The target is an HPF/RaiA family ribosome-associated protein from Bacteroidota.

Target sequence: MKIQFNTDKTIIGDERHEDFFTSQIATELDRFQSHISRIEAHLSDENGKKKGIGDMRCLLEARIEGKQPIAVSFQANTMEQAVSGALEKLKASLNTIIGHMQNH

Starting nanobody, numbered sequentially like the target: QVQLVESGGGSVQAGGSLRLSCAASGVSSNIVMQGWFRQAPGKQREFVAAISVRYGGTYYADSVKGRFTITRDNAKNTMYLQMDSLKPEDTAVYYCNAAFRTKGRYFEVYWGQGTQVTVSS

Backbone model:
Amino acid sequence: MKIQFNTDKTIIGDERHEDFFTSQIATELDRFQSHISRIEAHLSDENGKKKGIGDMRCLLEARIEGKQPIAVSFQANTMEQAVSGALEKLKASLNTIIGHMQNH
Amino acid sequence: QVQLVESGGGSVQAGGSLRLSCAASGVSSNIVMQGWFRQAPGKQREFVAAISVRYGGTYYADSVKGRFTITRDNAKNTMYLQMDSLKPEDTAVYYCNAAFRTKGRYFEVYWGQGTQVTVSS
């Protein structure tokens, strides 16, 4: 599965988190990989890096064979929660779309 | 070709401990992460724990933090999950996996066949 992962400049020095999050995306979406040509992920800190501000945002876009792209986002207090929430939204949308394709 | 083999599953009473192993063979130097996932009957597979191969950093699901410990023996290409203070809700098939980074930002995931863990009240 091809994954492009980007962060804004306020999330400097998080290379270990990038490895984890790209692996998480690949793992969580593995069952859909035959339908997905690319995942684009963007992680941003909406209010800076301070703990307790609660403004991490994850944007996920899936490029699907023969369909329009799906884009979802999720905002949470931590990077882990933002990515996890976006993945859950994306999986829900993919389940619906893949279910329609498989129910021909 | 990468192969992952889990072992160490079994039955234990609540409050007990188990240690799972995941031996990898055919391993490429491109492994970035290894992890444990679990699936209870009728539920989706869920994340349990992960370890960075390069950096050694560990990650845990909230439901297992403080009870489970993931480690890796790089010389043996073997990952371990120490499970302490087990609860009936930890009952599941546990799968190990490995995530590989390949050329051009491409990622591949390989799964083990799973090992059953049963925790009785």

Every structure and outcome below came from a model's prediction of the interface, and none was measured in a lab.

## Mutant 1

With Y106→W + V109→M in the nanobody's CDR3, the modelled interface deteriorated. The tryptophan spread from target K2 onto I3, Q4 and R38, and the methionine added target S23 to its contact with A26. However, binder R105 and F107 lost their backbone hydrogen bonds to target I3 and M1, and binder A99 left the target helix. The extra packing apparently could not replace main-chain pairing with the target's N-terminal strand.

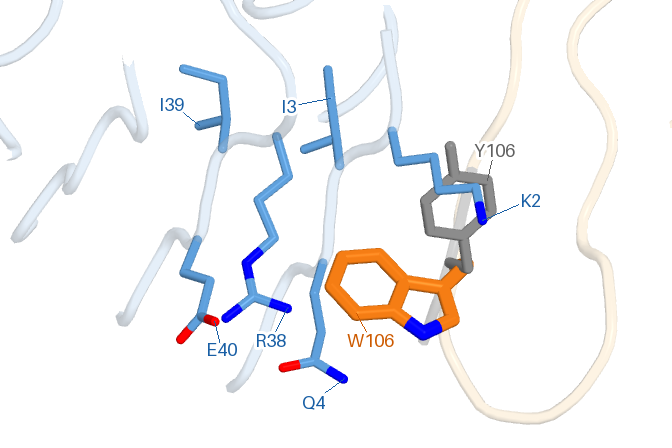
Y106→W is shown near target K2, I3, Q4 and R38, with the old binder laid onto the new pose, the old side chain gray, the new one orange and target residues blue. Throughout, dashed lines are the polar contacts of just the one model drawn; some don't hold up in repeat predictions, and the text doesn't count them.

## Mutant 2

Y106→V + F107→Y + V109→L left the modelled interface essentially unchanged. Valine only grazed target M1 and K2, tyrosine kept the phenylalanine's contacts, and leucine extended along the target helix from A26 to T27 and D30. Binder R101 lost its salt bridge to target D19, while binder R105 found target E18. Gains and losses seemed to cancel.

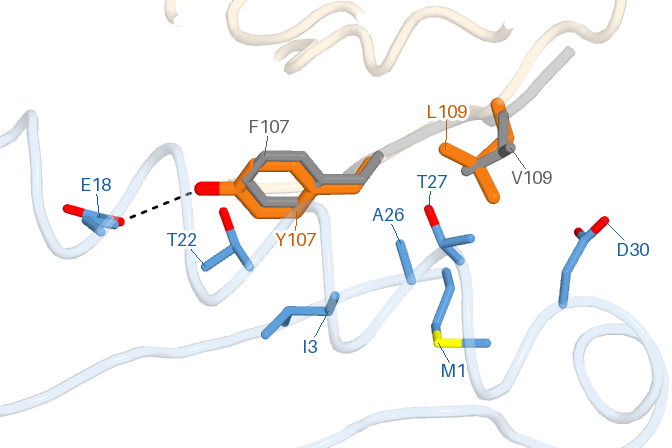
F107→Y and V109→L are shown with target M1, I3, T22, A26, T27 and D30.

## Mutant 3

Y55→R in CDR2 came with R101→D + F107→N in CDR3, and the modelled interface deteriorated sharply. No reliable pose emerged. In the working design, these positions had contacted target R16, D19 and the I3/T22 patch, respectively. The mutations would put like charges together at the first two sites and a small polar group at the third, and any of these could have contributed.

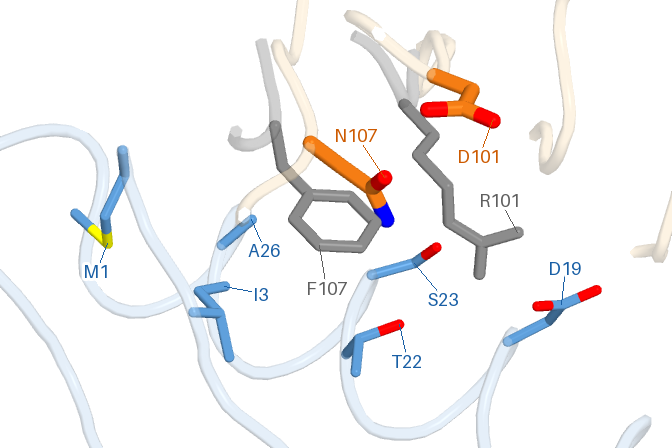
F107→N and R101→D are laid onto the earlier design's pose near target I3, D19 and T22.

## Mutant 4

The modelled interface held steady with R101→K + Y106→H + F107→L. Lysine kept the positive charge, pairing with target E18 as well as D19. Histidine left target K2 and hydrogen-bonded to the backbone of M1. Leucine preserved its own backbone bond to target M1 and lay against T22, S23 and A26, though no longer I3.

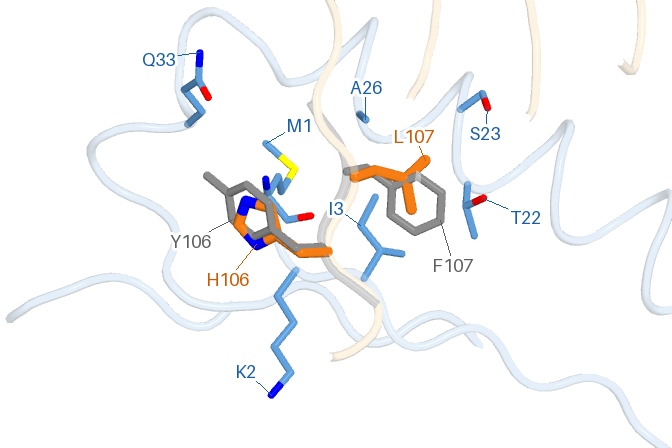
F107→L and Y106→H are shown with target M1, K2, I3, T22, S23 and A26.

## Mutant 5

Y55→D + R105→H + F107→L made no appreciable difference to the modelled interface. Aspartate added a salt bridge to the existing contact with target R16, and neighbouring binder R54 paired with target E15. Histidine and leucine retained the backbone bonds to target I3 and M1, although leucine lost the packing against I3. The new charge pairs brought no net benefit in this combination.

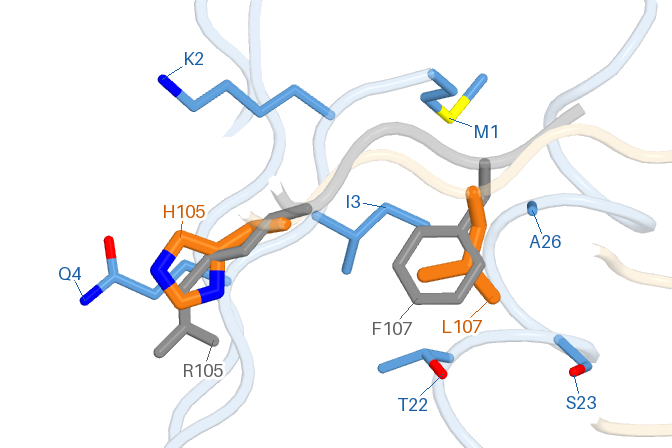
F107→L and R105→H are shown with target M1, I3, Q4 and T22.

## Mutant 6

After G104→L in CDR3, the modelled interface was much as before. Neither glycine nor leucine touched the target consistently, so the added bulk presumably had nothing to act on.

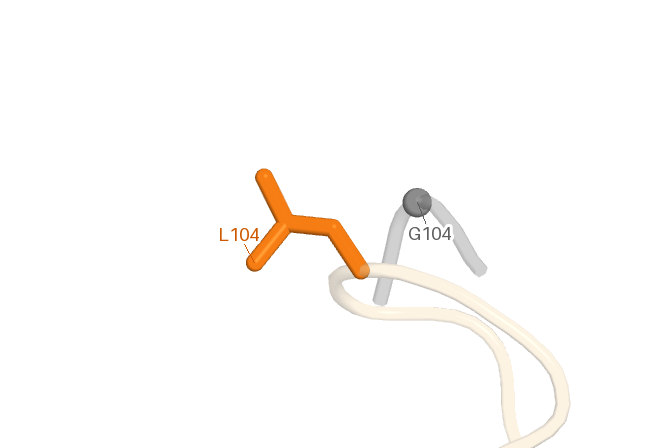
G104→L is shown with no target residue near enough to draw.

## Mutant 7

Pairing A50→Y in CDR2 with Y106→W made the modelled interface deteriorate. Tyrosine stayed against target F20 and added a hydrogen bond to T27, while tryptophan covered target M1 and K2. As in mutant 1, binder R105 and F107 lost their backbone bonds to the target. The shared tryptophan was the likely disruptor, though it was never tested alone.

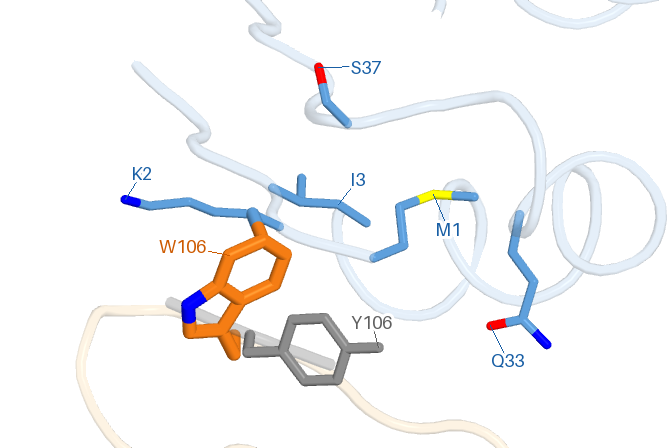
Y106→W is shown with target M1, K2, I3, Q33 and S37.

## Mutant 8

The modelled interface deteriorated with R101→P alone. Arginine had formed a salt bridge with target D19, whereas proline made no lasting contact. Mutant 2 had lost that bridge without harm while gaining another, so the cost here may have come from uncompensated loss of charge pairing, or from proline constraining the loop.

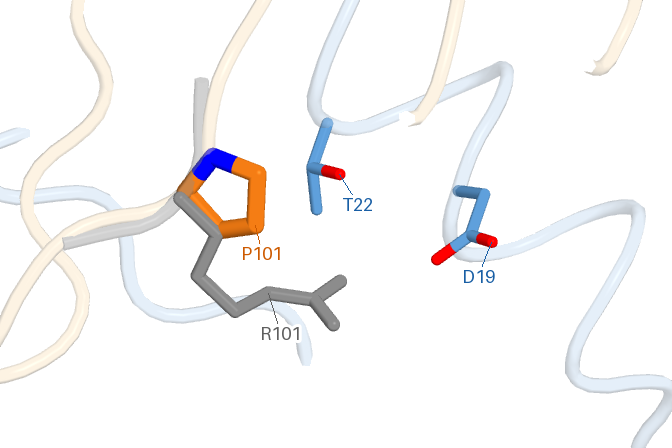
R101→P is shown with target D19 and T22.

## Mutant 9

A99→I, near the base of CDR3, improved the modelled interface, and this mutant became the working design. Like alanine, isoleucine rested on target S23, but its larger, branched side chain probably filled the space against the helix better. Binder R105 also gained a salt bridge to target E18, while binder R101 lost its bridge to D19. That exchange had brought no gain in mutant 2, which pointed toward packing as the explanation.

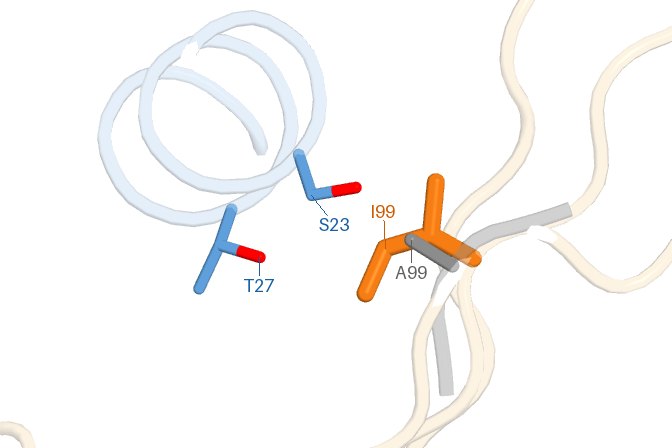
A99→I is shown with target S23 and T27.

## Mutant 10

M33→S + Y59→L + F107→L, one mutation in each CDR, caused a large deterioration of the modelled interface. Methionine had covered target D19, F20 and S23, whereas serine offered only a hydrogen bond to S23. Both leucines kept their predecessors' contacts, and binder S52 met target F20, but binder R105 came away from target I3 and Q4. Lost helix coverage and weaker strand pairing were both plausible causes.

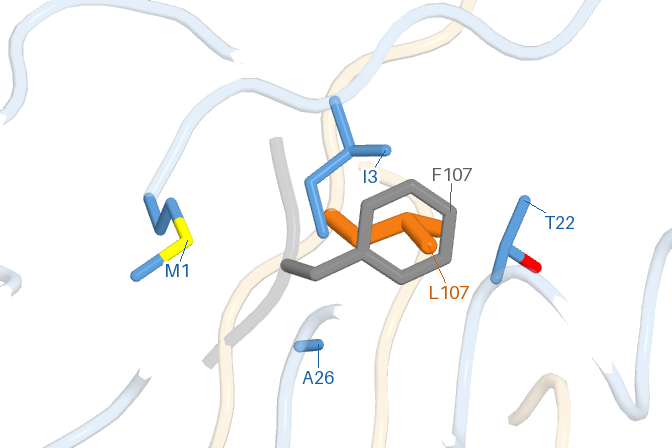
F107→L is shown with target M1, I3, T22 and A26.

## Mutant 11

On its own, M33→Y in CDR1 made the modelled interface deteriorate markedly. The ring kept target F20 and S23 but lost D19, and binder R105 stopped packing against target Q4. These modest changes did not fully explain so large a drop. A rigid ring may have fitted this pose less well than flexible methionine.

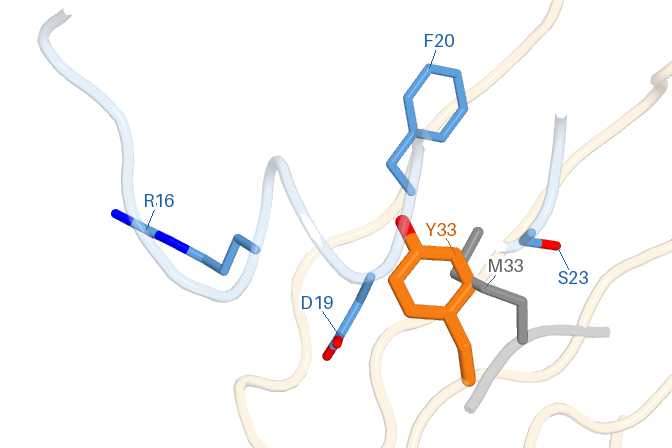
M33→Y is shown with target R16, D19, F20 and S23.

## Mutant 12

With V32→L + Y59→L + F107→W, the modelled interface deteriorated severely. The original residues had rested on target D19, F20 and the I3/T22 patch, respectively, but the mutant could not be placed with confidence. Crowding from the larger residues at binder positions 32 and 107 was possible, though the effects could not be separated.

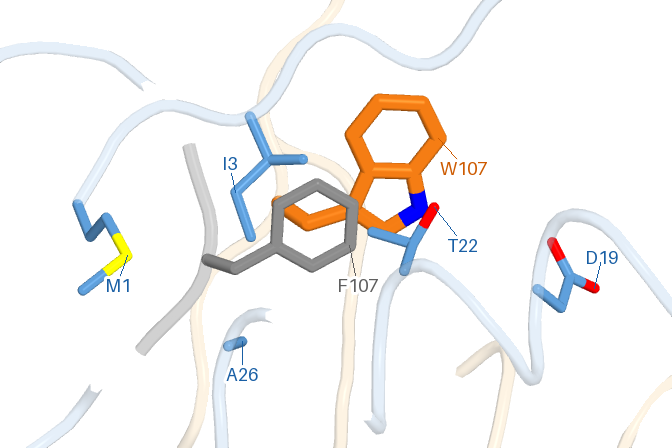
F107→W is shown with target M1, I3, D19, T22 and A26.

## Mutant 13

M33→Y + R54→K + R105→H improved the modelled interface and was carried forward into the working design. The pose shifted. Tyrosine now covered target D19 along with F20 and S23, and lysine paired with target E15 where arginine had paired with D19. Histidine gave up the arginine's salt bridge to target E18 for a hydrogen bond and packing, and its backbone partner changed from target I3 to F5.

CDR3 had slid along the strand, with binder F107 now bonded to target I3 and binder V109 to M1. In the framework, F37 and R45 reached target D30, and F47 reached T27. Binder Y55, N97 and Y106 lost contacts with target E15, T27 and K2, respectively. Since M33→Y had been harmful alone, the gain seemed to belong to the combination and its new pose.

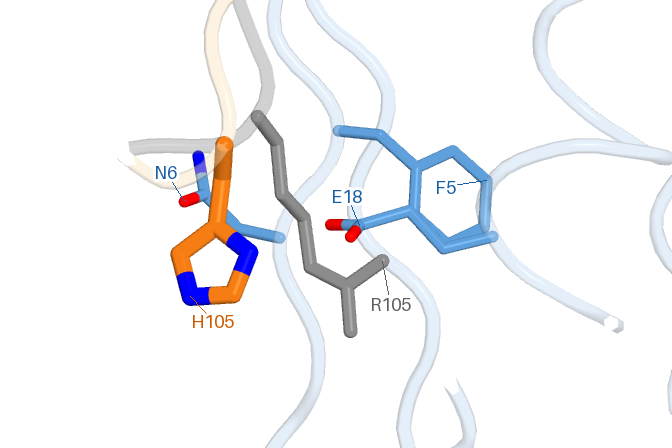
R105→H is shown with target F5, N6 and E18, with the old binder laid onto the new pose.

## Mutant 14

V32→L + R101→H + V109→W brought a steep deterioration of the modelled interface, and no dependable pose was found. In the working design, binder V32 touched target D19, binder R101 bridged target E15, E18 and D19, and binder V109 bonded to the backbone of target M1. A mostly neutral histidine would suit that acidic cluster poorly, but the two bulkier replacements could also have been responsible.

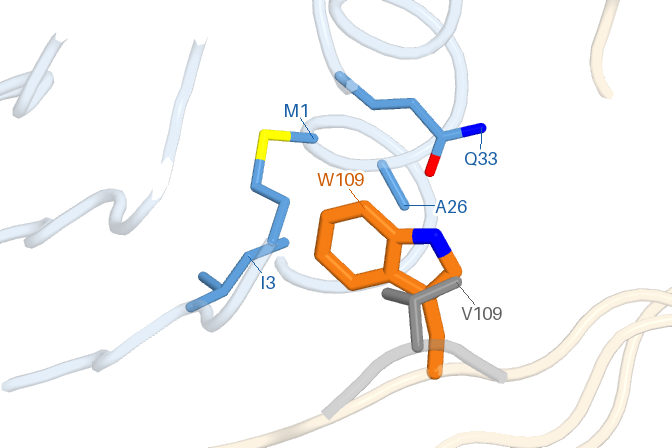
V109→W is shown with target M1, I3, A26 and Q33.

## Mutant 15

The modelled interface deteriorated greatly with V109→L, leaving the binder without a well-defined placement. Leucine had been tolerated in mutant 2, but since the shift this position had paired with the backbone of target M1. Valine's β-branched side chain favors an extended conformation and takes less room, either of which might have mattered in the new register.

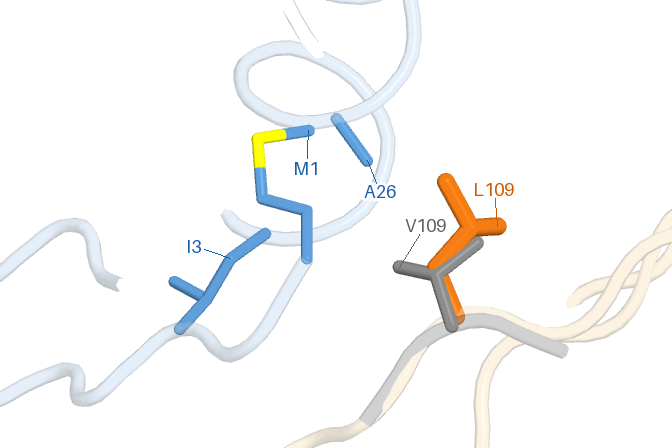
V109→L is shown with target M1, I3 and A26.

## Mutant 16

F107→L by itself led the modelled interface to deteriorate substantially. Leucine kept the backbone bond to target I3 and the contact with T22, but lost E18. Binder V109 picked up target A26, while binder H105 lost its bond to target F5, and framework F37 and F47 left target D30 and T27. Leucine had been tolerated in mutants 4 and 5, so the shifted pose apparently depended more on the ring.

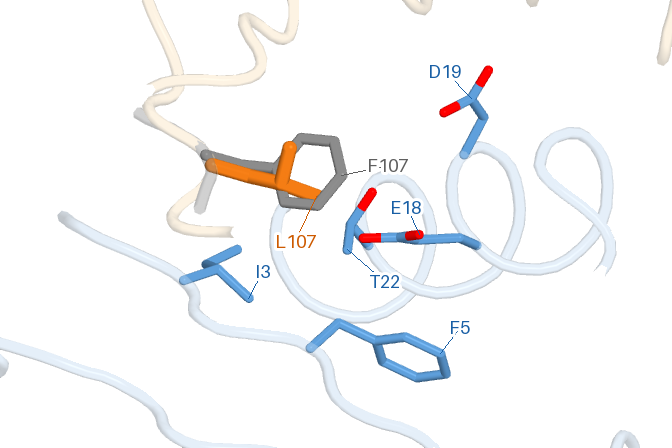
F107→L is shown with target I3, F5, E18, D19 and T22.

## Mutant 17

Under R101→S + F107→E, the modelled interface deteriorated drastically, with no trustworthy pose. Serine removed the charge facing target E15, E18 and D19, and glutamate replaced a ring lying against target E18 and T22. Both changes would be expected to suit this acidic stretch of helix badly.

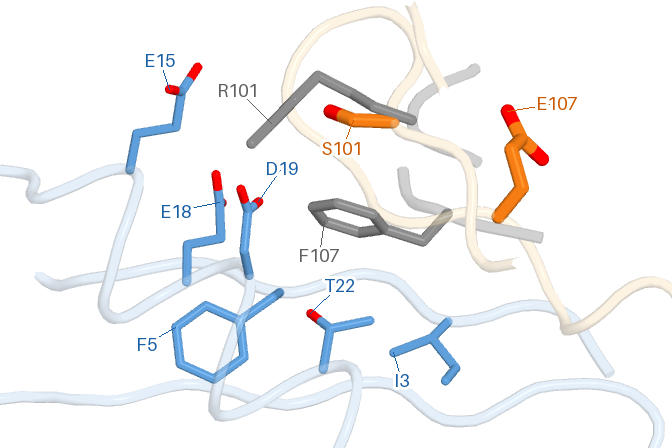
F107→E and R101→S are laid onto the earlier design's pose near target E15, E18, D19 and T22.

## Mutant 18

F107→W produced a major deterioration of the modelled interface. Tryptophan kept the phenylalanine's contacts, added packing on target F5 and hydrogen-bonded to target D19. Binder H105 traded its packing on target E18 for N6. The contacts did not account for the drop, but together with the leucine result it suggested a site closely matched to phenylalanine's size.

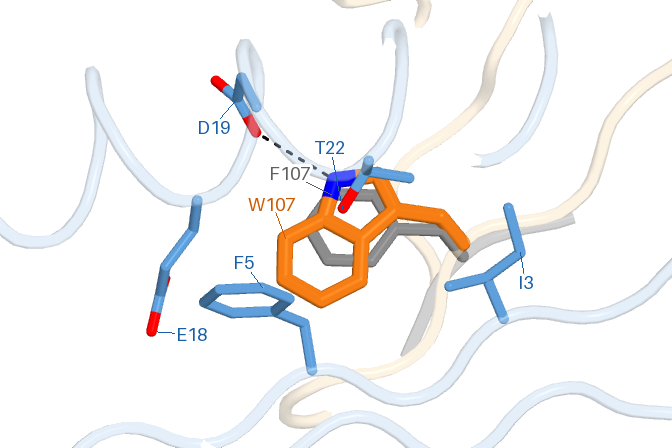
F107→W is shown with target I3, F5, E18, D19 and T22.

## Mutant 19

With G57→D + Y59→Q in CDR2, the modelled interface improved, and both mutations joined the working design. Glycine had made no stable contact, whereas aspartate formed a salt bridge with target R16. Glutamine stayed against target F20 as tyrosine had, and binder Y55 regained target E15. The new charge pair was an attractive explanation, but neither mutation was tested separately.

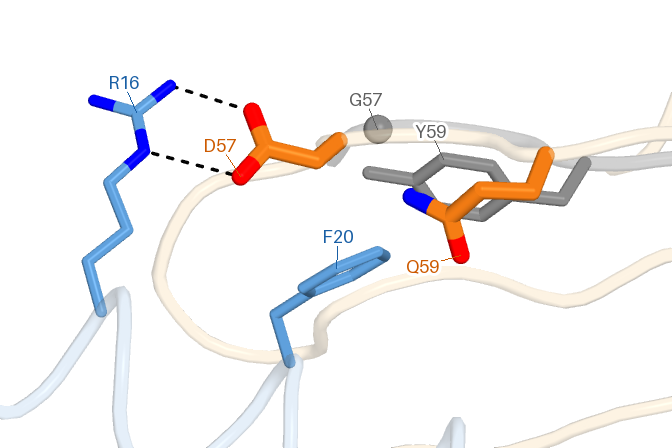
Y59→Q and G57→D are shown with target R16 and F20.

## The final design

The best design overall was mutant 19, carrying M33→Y + R54→K + G57→D + Y59→Q + A99→I + R105→H. Its modelled interface was confidently predicted and greatly improved over the start.

Final sequence: QVQLVESGGGSVQAGGSLRLSCAASGVSSNIVYQGWFRQAPGKQREFVAAISVKYGDTQYADSVKGRFTITRDNAKNTMYLQMDSLKPEDTAVYYCNAIFRTKGHYFEVYWGQGTQVTVSS

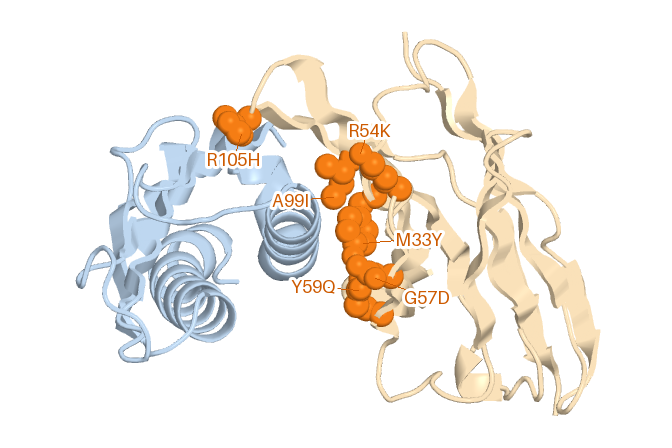
The whole final complex is shown with the target pale blue, the binder pale orange and side chains that differ from the start as orange spheres.

## What the target wants

The predictions favored a binder that paired with the target's N-terminal strand while covering the adjacent helix. In the final pose, binder H105, F107 and V109 bonded to the backbone of target F5, I3 and M1. That register favored phenylalanine at 107 and valine at 109, and even conservative replacements were costly.

Along the helix, the predictions favored complementary charges: binder R101 against target E15, E18 and D19, binder K54 against E15, binder D57 against R16, and framework R45 against D30. Between them, binder I99 supplied branched hydrophobic bulk against target T22 and S23. Binder Y33 covered target D19, F20 and S23, but was favored only alongside K54 and H105. Framework F37, F47 and W111 lay over the target's T27/D30 region, though they were never varied.

The predictions argued against removing the positive charge at binder 101, placing small polar or acidic residues at 107, and using tryptophan at 106, although most of that evidence came from combined mutations. Extra side-chain contacts did not pay when strand pairing was lost, and a substitution tolerated in one pose could not be assumed safe in another.